Recognition of an AlpA family regulator by an antibody Fv

The site on the AlpA family phage regulatory protein from Achromobacter posed a mixed chemical problem. Nonpolar helix side chains lay near acidic and basic groups, so an antibody Fv had to cover the former without stranding the latter away from water. No binder here was made or tested, and all structures and outcomes were computed.

Target: MSAEFRIEPVYVDLPTVALITTLAESTIQAMVTRNEFPAPRELSGRRVGYLYAEVVEWAASRPRSTILPPCNTGAKKRRRAPARSAGG

Starting Fv, numbered sequentially along each chain: VH: QVQLQQPGAELVKPGASVKLSCKASGYTFTIYIIHWVKQRPGRGLEWIGRILFDLGPTAYNEKFKSKATLQVDKPSSTAYMQLSSLTSEDSAVYYCAREDPGFGIKFDYWGQGTTLTVSS VL: QAVVTQESALTTSPGETVTLTCRSSTGAVTDGNYANWVQEKPDHLFTGLIGGTSDRVPGVPARFSGSLIGDKAALTITGGQTEDEAIYFCALWQDSEHVFGGGTKLTVL

Predicted complex (target, then binder):
């Protein structure tokens, strides 16, 4: 036996994909429609789920950004939302 | 046996903070989601938020965003919720509940609840 | 703000079938709301029953079933028993939050 068996979820639902990726559900659905995110798989009846490994692989394949997150000092005053106009 | 162990009671003073615990056993803790739910005296449930233990992302009910902070400690298989700036409105029973991601069952096993009393 | 509405109380008898409903103020309940049903018994004993509209938590008796009926989620107890006397909450996933209904007190006489 050369490898240990690991217990991971095989499938995750859309709310969980949103939690993992920090993207809105509607953004993910739009990206699937545009073939920019792994499509969900049919599970049973009317249920669909995302293959966990594909979501992780998609996340790992994102290009590195030249736009840095906002510094920590301005968020408490709620001066403005961070810039979110860079694709999606 | 899936179990979520919570302390039975906490008594705290207004203005303080408290950290409520939820110790998981009987399953692989790192893959599941832990939810926190508030029940005020009488009845009624309010969802506070959730945390994915393995990756650490959190989501909150907007009402609780400035009140609650969710955390996990992987070595102890324990989820925590910190409540800050306590007032009498925070007196309630607080539950943790488990979600198995990918199956649509969002609250399969529940802790016994911690009764928080905020009293001067 | 979205509201989830349940019957406040229902009465049934042993052996009878009863259906509890769960309505959203935002529109028809769909599978995308992942309707969950939770039972509360005395001394704050909570047990998950149903999730994802119709998926039974392992170990929950087969007399509990979940469905969509019209615009609502529904919990049906087929052949109710005296130990089914409890408060039943539904929860709907709406706008990236779980919203609980007010709970239905089921009395079994």

In the starting model, heavy L52, L55 and P57 covered the target's L19 and I20, while light Y34 and W93 lay against its P15. Heavy K106 formed a salt bridge with target D13, and light D55 with target R47.

Following heavy G104Q and light Y34N, the first candidate showed impaired predicted binding. The glycine had grazed target D13 and R47, and the tyrosine had rested on D13 and P15. No reliable pose emerged, leaving crowding by glutamine and loss of the ring as possible causes.

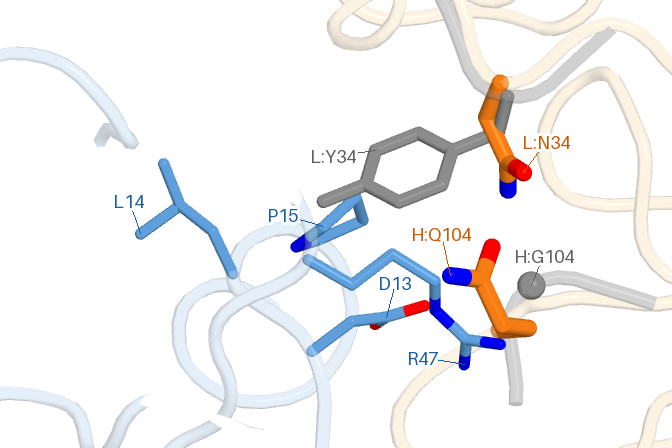
Light Y34N and heavy G104Q overlaid on the earlier pose near target D13, P15 and R47, with old side chains gray, new ones orange and target residues blue. In every panel, a dashed line is a polar contact in that particular model; a bond that most other predictions lack is treated as absent in the text.

Applied alone to the running best, light Y34K disfavored binding in the model. Lysine might have paired with target D13, but the complex could not be placed with confidence. A flat ring probably covered target P15 better than either polar replacement.

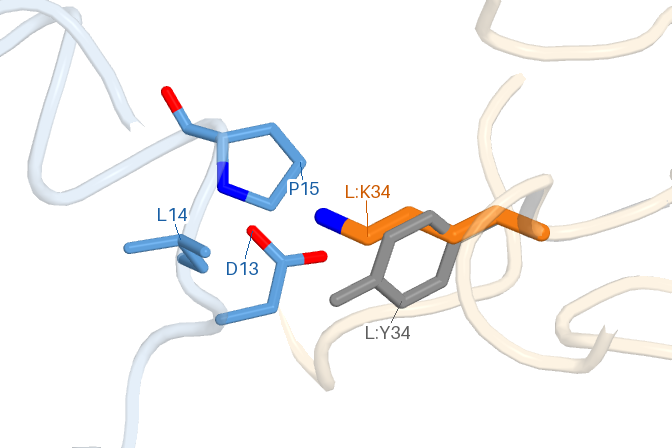
Light Y34K overlaid on the earlier pose beside target D13, L14 and P15.

According to the prediction, heavy T58S made the binder better at holding the target, and it was carried forward. Both residues only brushed target L19, so local contact did not explain the gain. The pose shifted, however: heavy F29 and T30 hydrogen-bonded to the backbone of target I7, and heavy D54 paired with target R6.

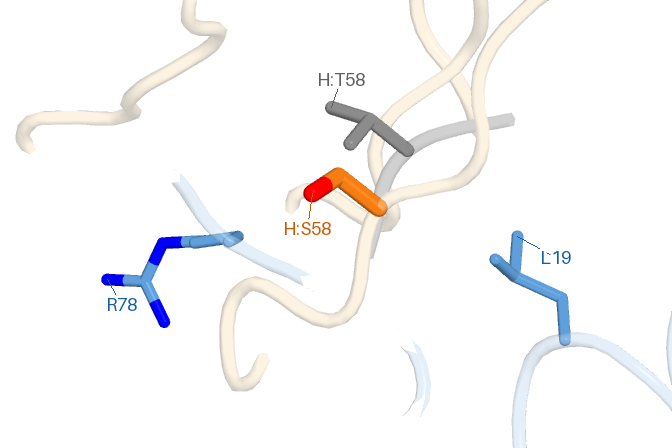
Heavy T58S with target L19 and R78.

Heavy E99A was a large predicted loss for binding. The glutamate had sat close to target D13, so removing it might have relieved repulsion, yet the variant had no dependable pose. The contacts offered no explanation.

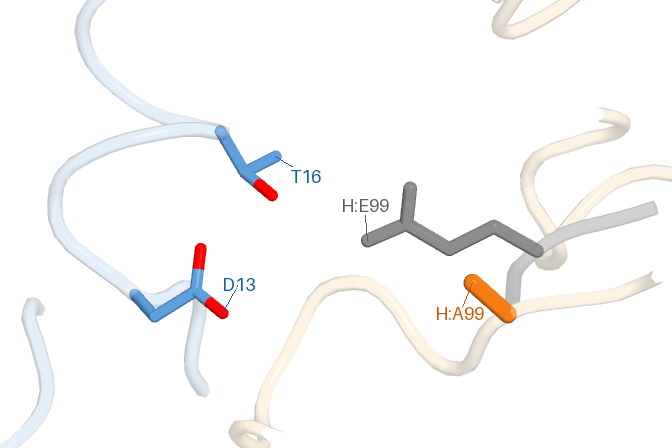
Heavy E99A near target D13 and T16.

The candidate with heavy I31M and I33P was predicted to bind far worse. These isoleucines had packed on the target, the first against P9 and Y52 and the second against L19. The new arrangement was uncertain, though proline, lacking an amide hydrogen, may have disturbed the backbone.

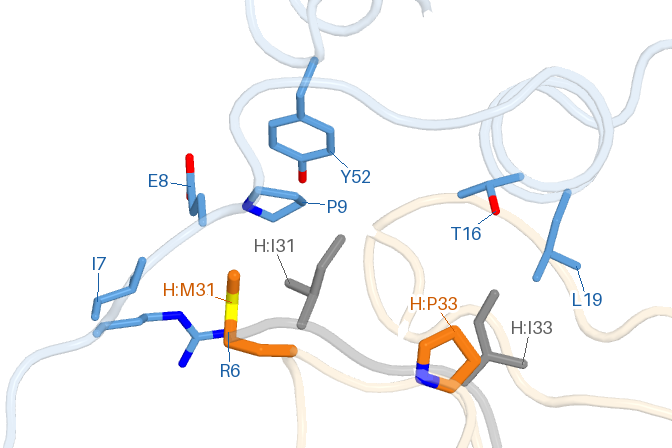
Heavy I31M and I33P overlaid on the earlier pose near target P9, L19 and Y52.

Following heavy D54G, G102M and F103Y, the modelled complex showed impaired binding. Glycine forfeited the salt bridge to target R6, although methionine reached target P9. Phenylalanine had nestled among target Y11, D13, L43, R47 and G49, whereas tyrosine merely skimmed R47. The separate costs could not be assigned.

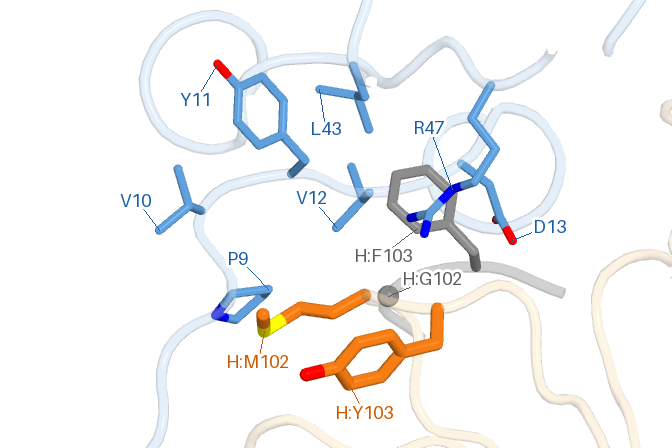
Heavy F103Y and G102M among target P9, Y11, D13, L43 and R47.

Applied to the running best, heavy T30I with L55R strongly disfavored predicted binding. Isoleucine could not reproduce the threonine hydroxyl's hydrogen bond to the backbone of target I7, and arginine put a charge where leucine had then made no lasting contact. Without a trustworthy pose, either remained suspect.

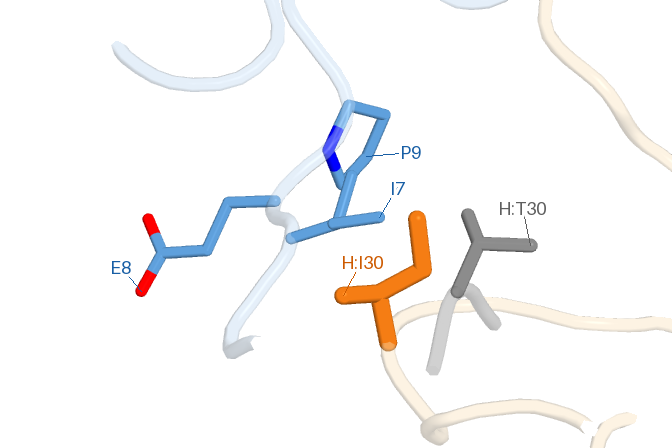
Heavy T30I beside target I7, E8 and P9.

According to the prediction, heavy I33V, heavy E99S and light W93M made the binder far worse at holding the target. No convincing pose was found. Valine shortened a side chain that had touched target L19, and serine removed the acid near target D13. Methionine lacked the indole that had both covered target P15 and hydrogen-bonded to E25, a plausible contributor.

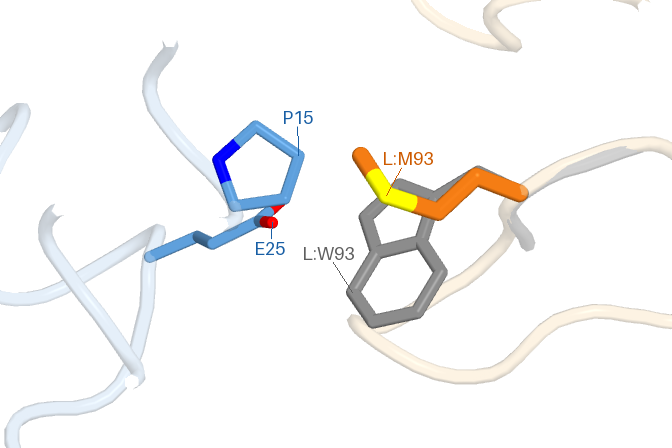
Light W93M overlaid on the earlier pose beside target P15 and E25.

Heavy T30H, F103M and G104D together were a large computed loss for binding. They replaced the hydroxyl bonded to target I7, removed the ring lying between target Y11 and R47, and added an acid at a position bordering target D13. Repulsion was conceivable, but the pose was too uncertain to tell.

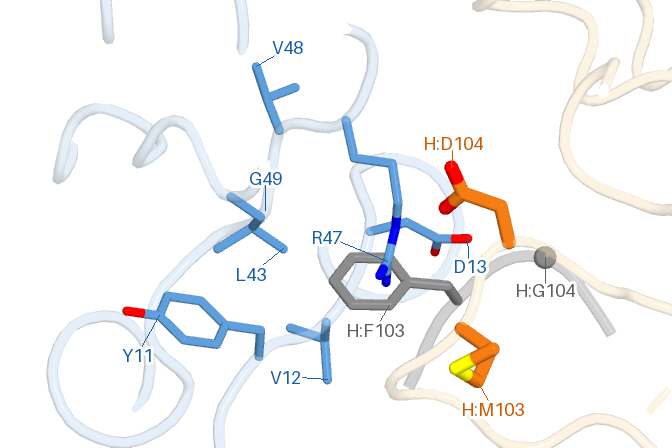
Heavy F103M and G104D near target Y11, D13, L43 and R47.

The candidate with heavy L52F and F53A was predicted to bind better and became the running best. Leucine had touched target L19, while the larger ring reached target P9, I20 and Y52. Heavy position 53 made no steady contact before or after. Heavy T28 and I31 also settled against target I7, although heavy F29 lost its bond there. Broader nonpolar burial may have helped, but neither mutation was tried alone.

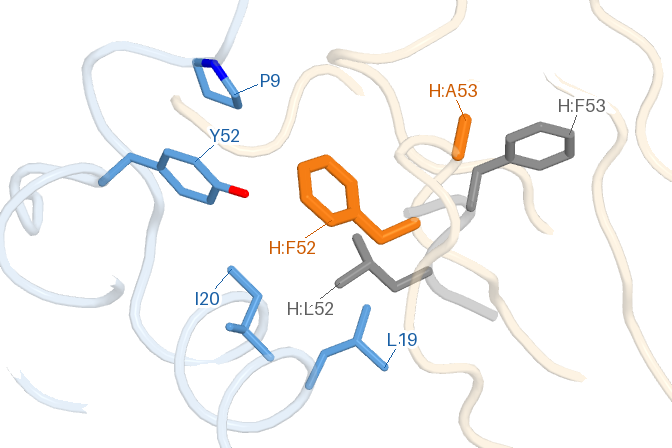
Heavy L52F and F53A with target P9, L19, I20 and Y52.

Following heavy P57A, heavy E99S and light D95N, predicted binding was essentially unchanged, and the set was not kept. Alanine lay on target L19 as proline had, and light position 95 stayed clear of the target. Serine ended the like-charge approach to target D13, while heavy P101 traded target V12 for P9 and T16. Heavy E99 was therefore replaceable in at least this setting.

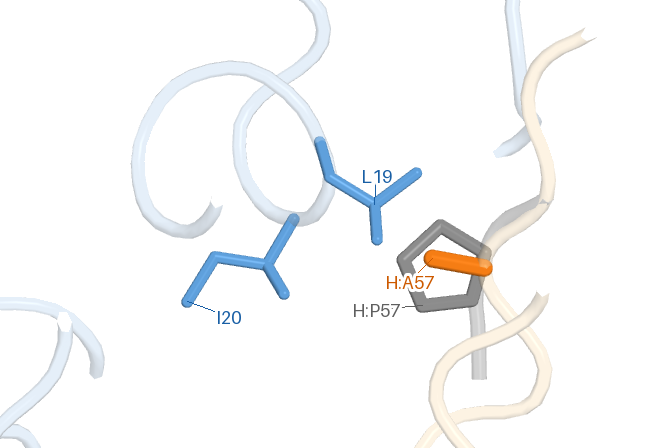
Heavy P57A near target L19 and I20, with the old binder laid onto the new pose.

Applied to the running best, heavy F29S, heavy P57A and light D95N favored predicted binding, and all were carried forward. Serine lightly met target R6, where phenylalanine had lacked a steady contact. Alanine again preserved packing on target L19, and asparagine remained outside the interface. The pose moved, taking heavy I31 from target I7 and E8 to V10 and Y52, and bringing heavy D54 against that tyrosine. Comparison with the preceding candidate pointed to F29S, retention of heavy E99, or both.

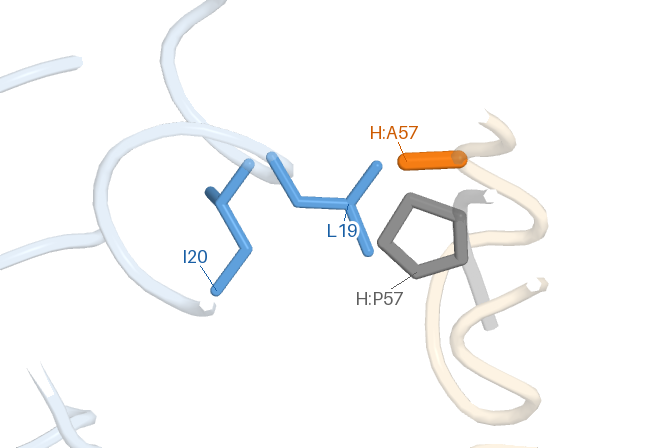
Heavy P57A beside target L19 and I20.

According to the prediction, heavy E99Q with Y109K made the binder far worse at holding the target. Glutamine, now uncharged, only grazed target D13 and T16, and lysine lost the tyrosine's faint contact with target E4. The pose shifted and heavy I31 left target V10. Once more, removing the apparent repulsion brought no net benefit.

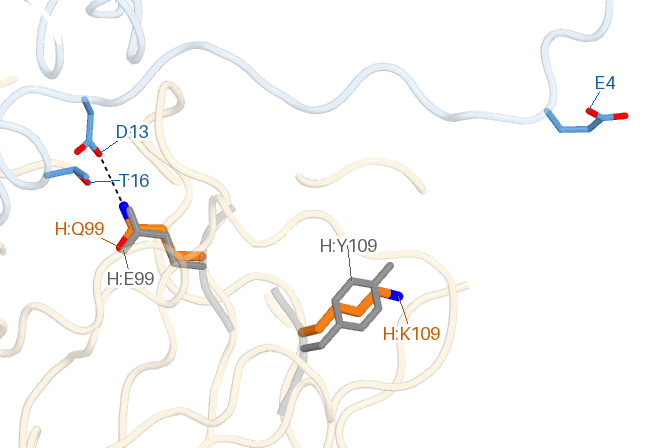
Heavy E99Q and Y109K near target E4, D13 and T16.

Heavy F103Y with light D31W was about neutral for computed binding and was not retained. Tyrosine gave up the packing and backbone hydrogen bond to target R47, and tryptophan exchanged a salt bridge with target R46 for packing against it. New backbone bonds from heavy P101 and G102 to target D13 and Y11 may have compensated.

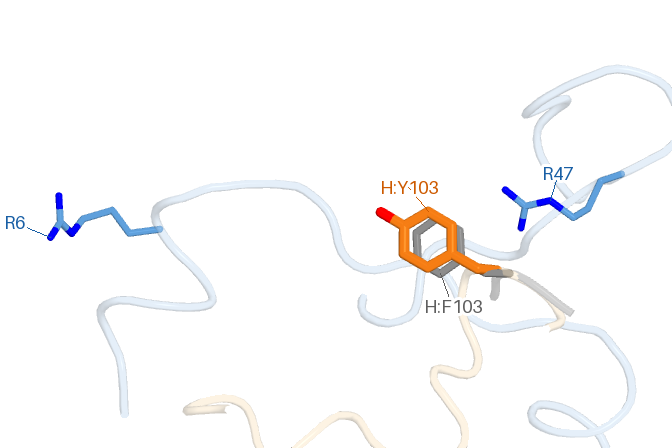
Heavy F103Y with target R6 and R47.

The candidate with heavy F52L and F103P was expected to bind about as well, leaving the running best in place. Leucine covered target I20 and Y52 just as phenylalanine had, while proline scarcely reached target R47. Light Y34 gained packing on target D13. By this stage neither aromatic ring appeared indispensable.

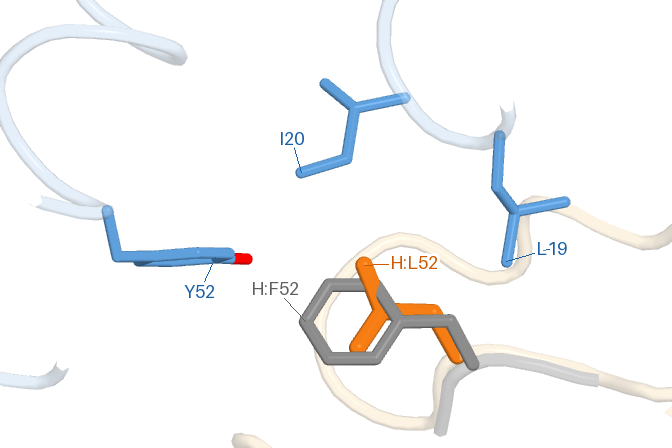
Heavy F52L beside target L19, I20 and Y52.

Following heavy R50N, F52V and G102E, the complex showed severely impaired predicted binding and had no credible pose. Arginine had hydrogen-bonded to the backbone of target P15 and lain along L19, a reach that asparagine probably lacked. Valine offered less cover for target I20 and Y52, and glutamate introduced charge and bulk where glycine had skirted target Y11, V12 and D13. Any of these could have contributed.

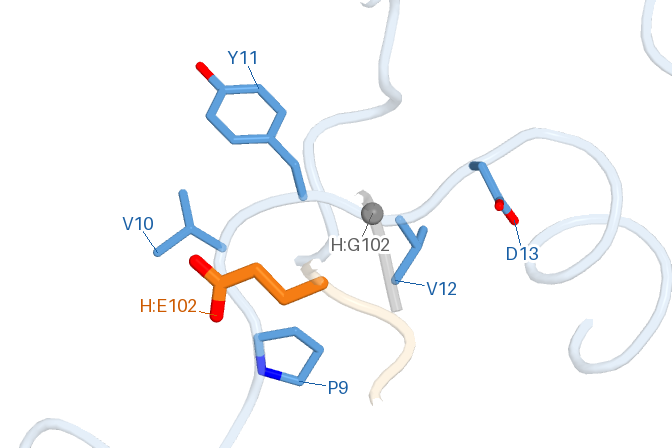
Heavy G102E near target Y11, V12 and D13.

Applied alone to the running best, heavy F103Y was binding-neutral in the model and was not adopted. The ring still packed on target R47, and a backbone hydrogen bond to that residue now came from heavy G102 instead. The added hydroxyl apparently contributed little.

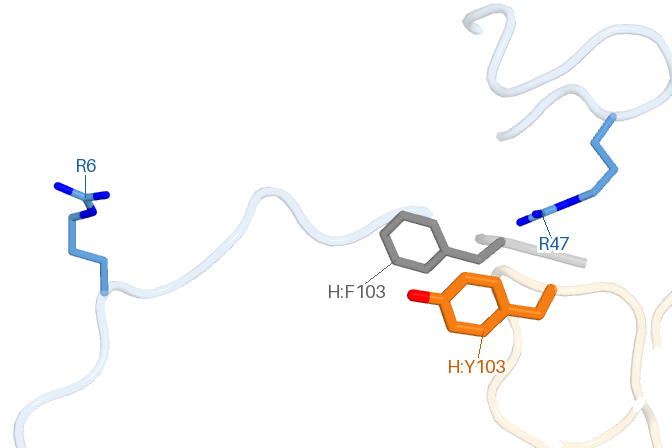
Heavy F103Y near target R6 and R47.

The overall best carried heavy F29S, L52F, F53A, P57A and T58S with light D95N. It was predicted to bind far better than the starting Fv, with moderate confidence in the interface.

Final Fv: VH: QVQLQQPGAELVKPGASVKLSCKASGYTSTIYIIHWVKQRPGRGLEWIGRIFADLGASAYNEKFKSKATLQVDKPSSTAYMQLSSLTSEDSAVYYCAREDPGFGIKFDYWGQGTTLTVSS VL: QAVVTQESALTTSPGETVTLTCRSSTGAVTDGNYANWVQEKPDHLFTGLIGGTSDRVPGVPARFSGSLIGDKAALTITGGQTEDEAIYFCALWQNSEHVFGGGTKLTVL

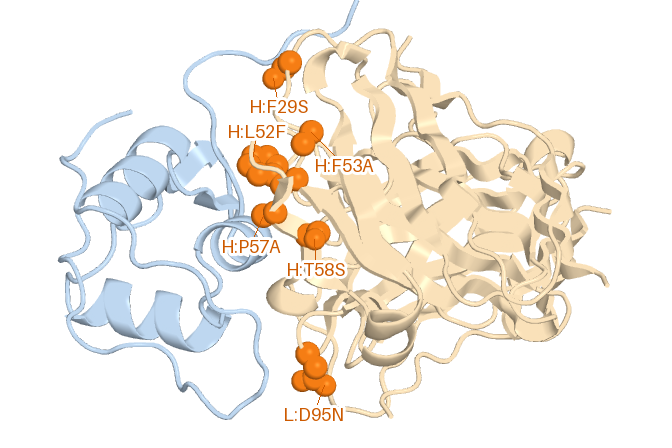
The final complex, with the target pale blue, the binder pale orange and side chains differing from the start as orange spheres.

Overall, the predictions favored nonpolar cover for the target's helices: heavy I31, F52 and L55 around target Y52, the latter two also on I20, and heavy A57 on L19. Leucine also served at heavy 52. Over target P15 they favored the rings of light Y34 and W93, with heavy R50 bonding to its backbone and the indole to target E25. Around this core, the preferred design matched charges, setting heavy R98 and K106 against target E4 and D13, and heavy D100, light D31 and light D55 against target R6, R46 and R47. Heavy G26 and T28 held the backbone of target E4, although many of these contacts were never varied alone.

Heavy 103 tolerated tyrosine and, in one combination, proline. The predictions argued against polar replacements for light Y34 and, less decisively because other mutations accompanied them, against enlarging heavy G102 or G104. They also discouraged removing heavy E99 merely because it lay near another acid.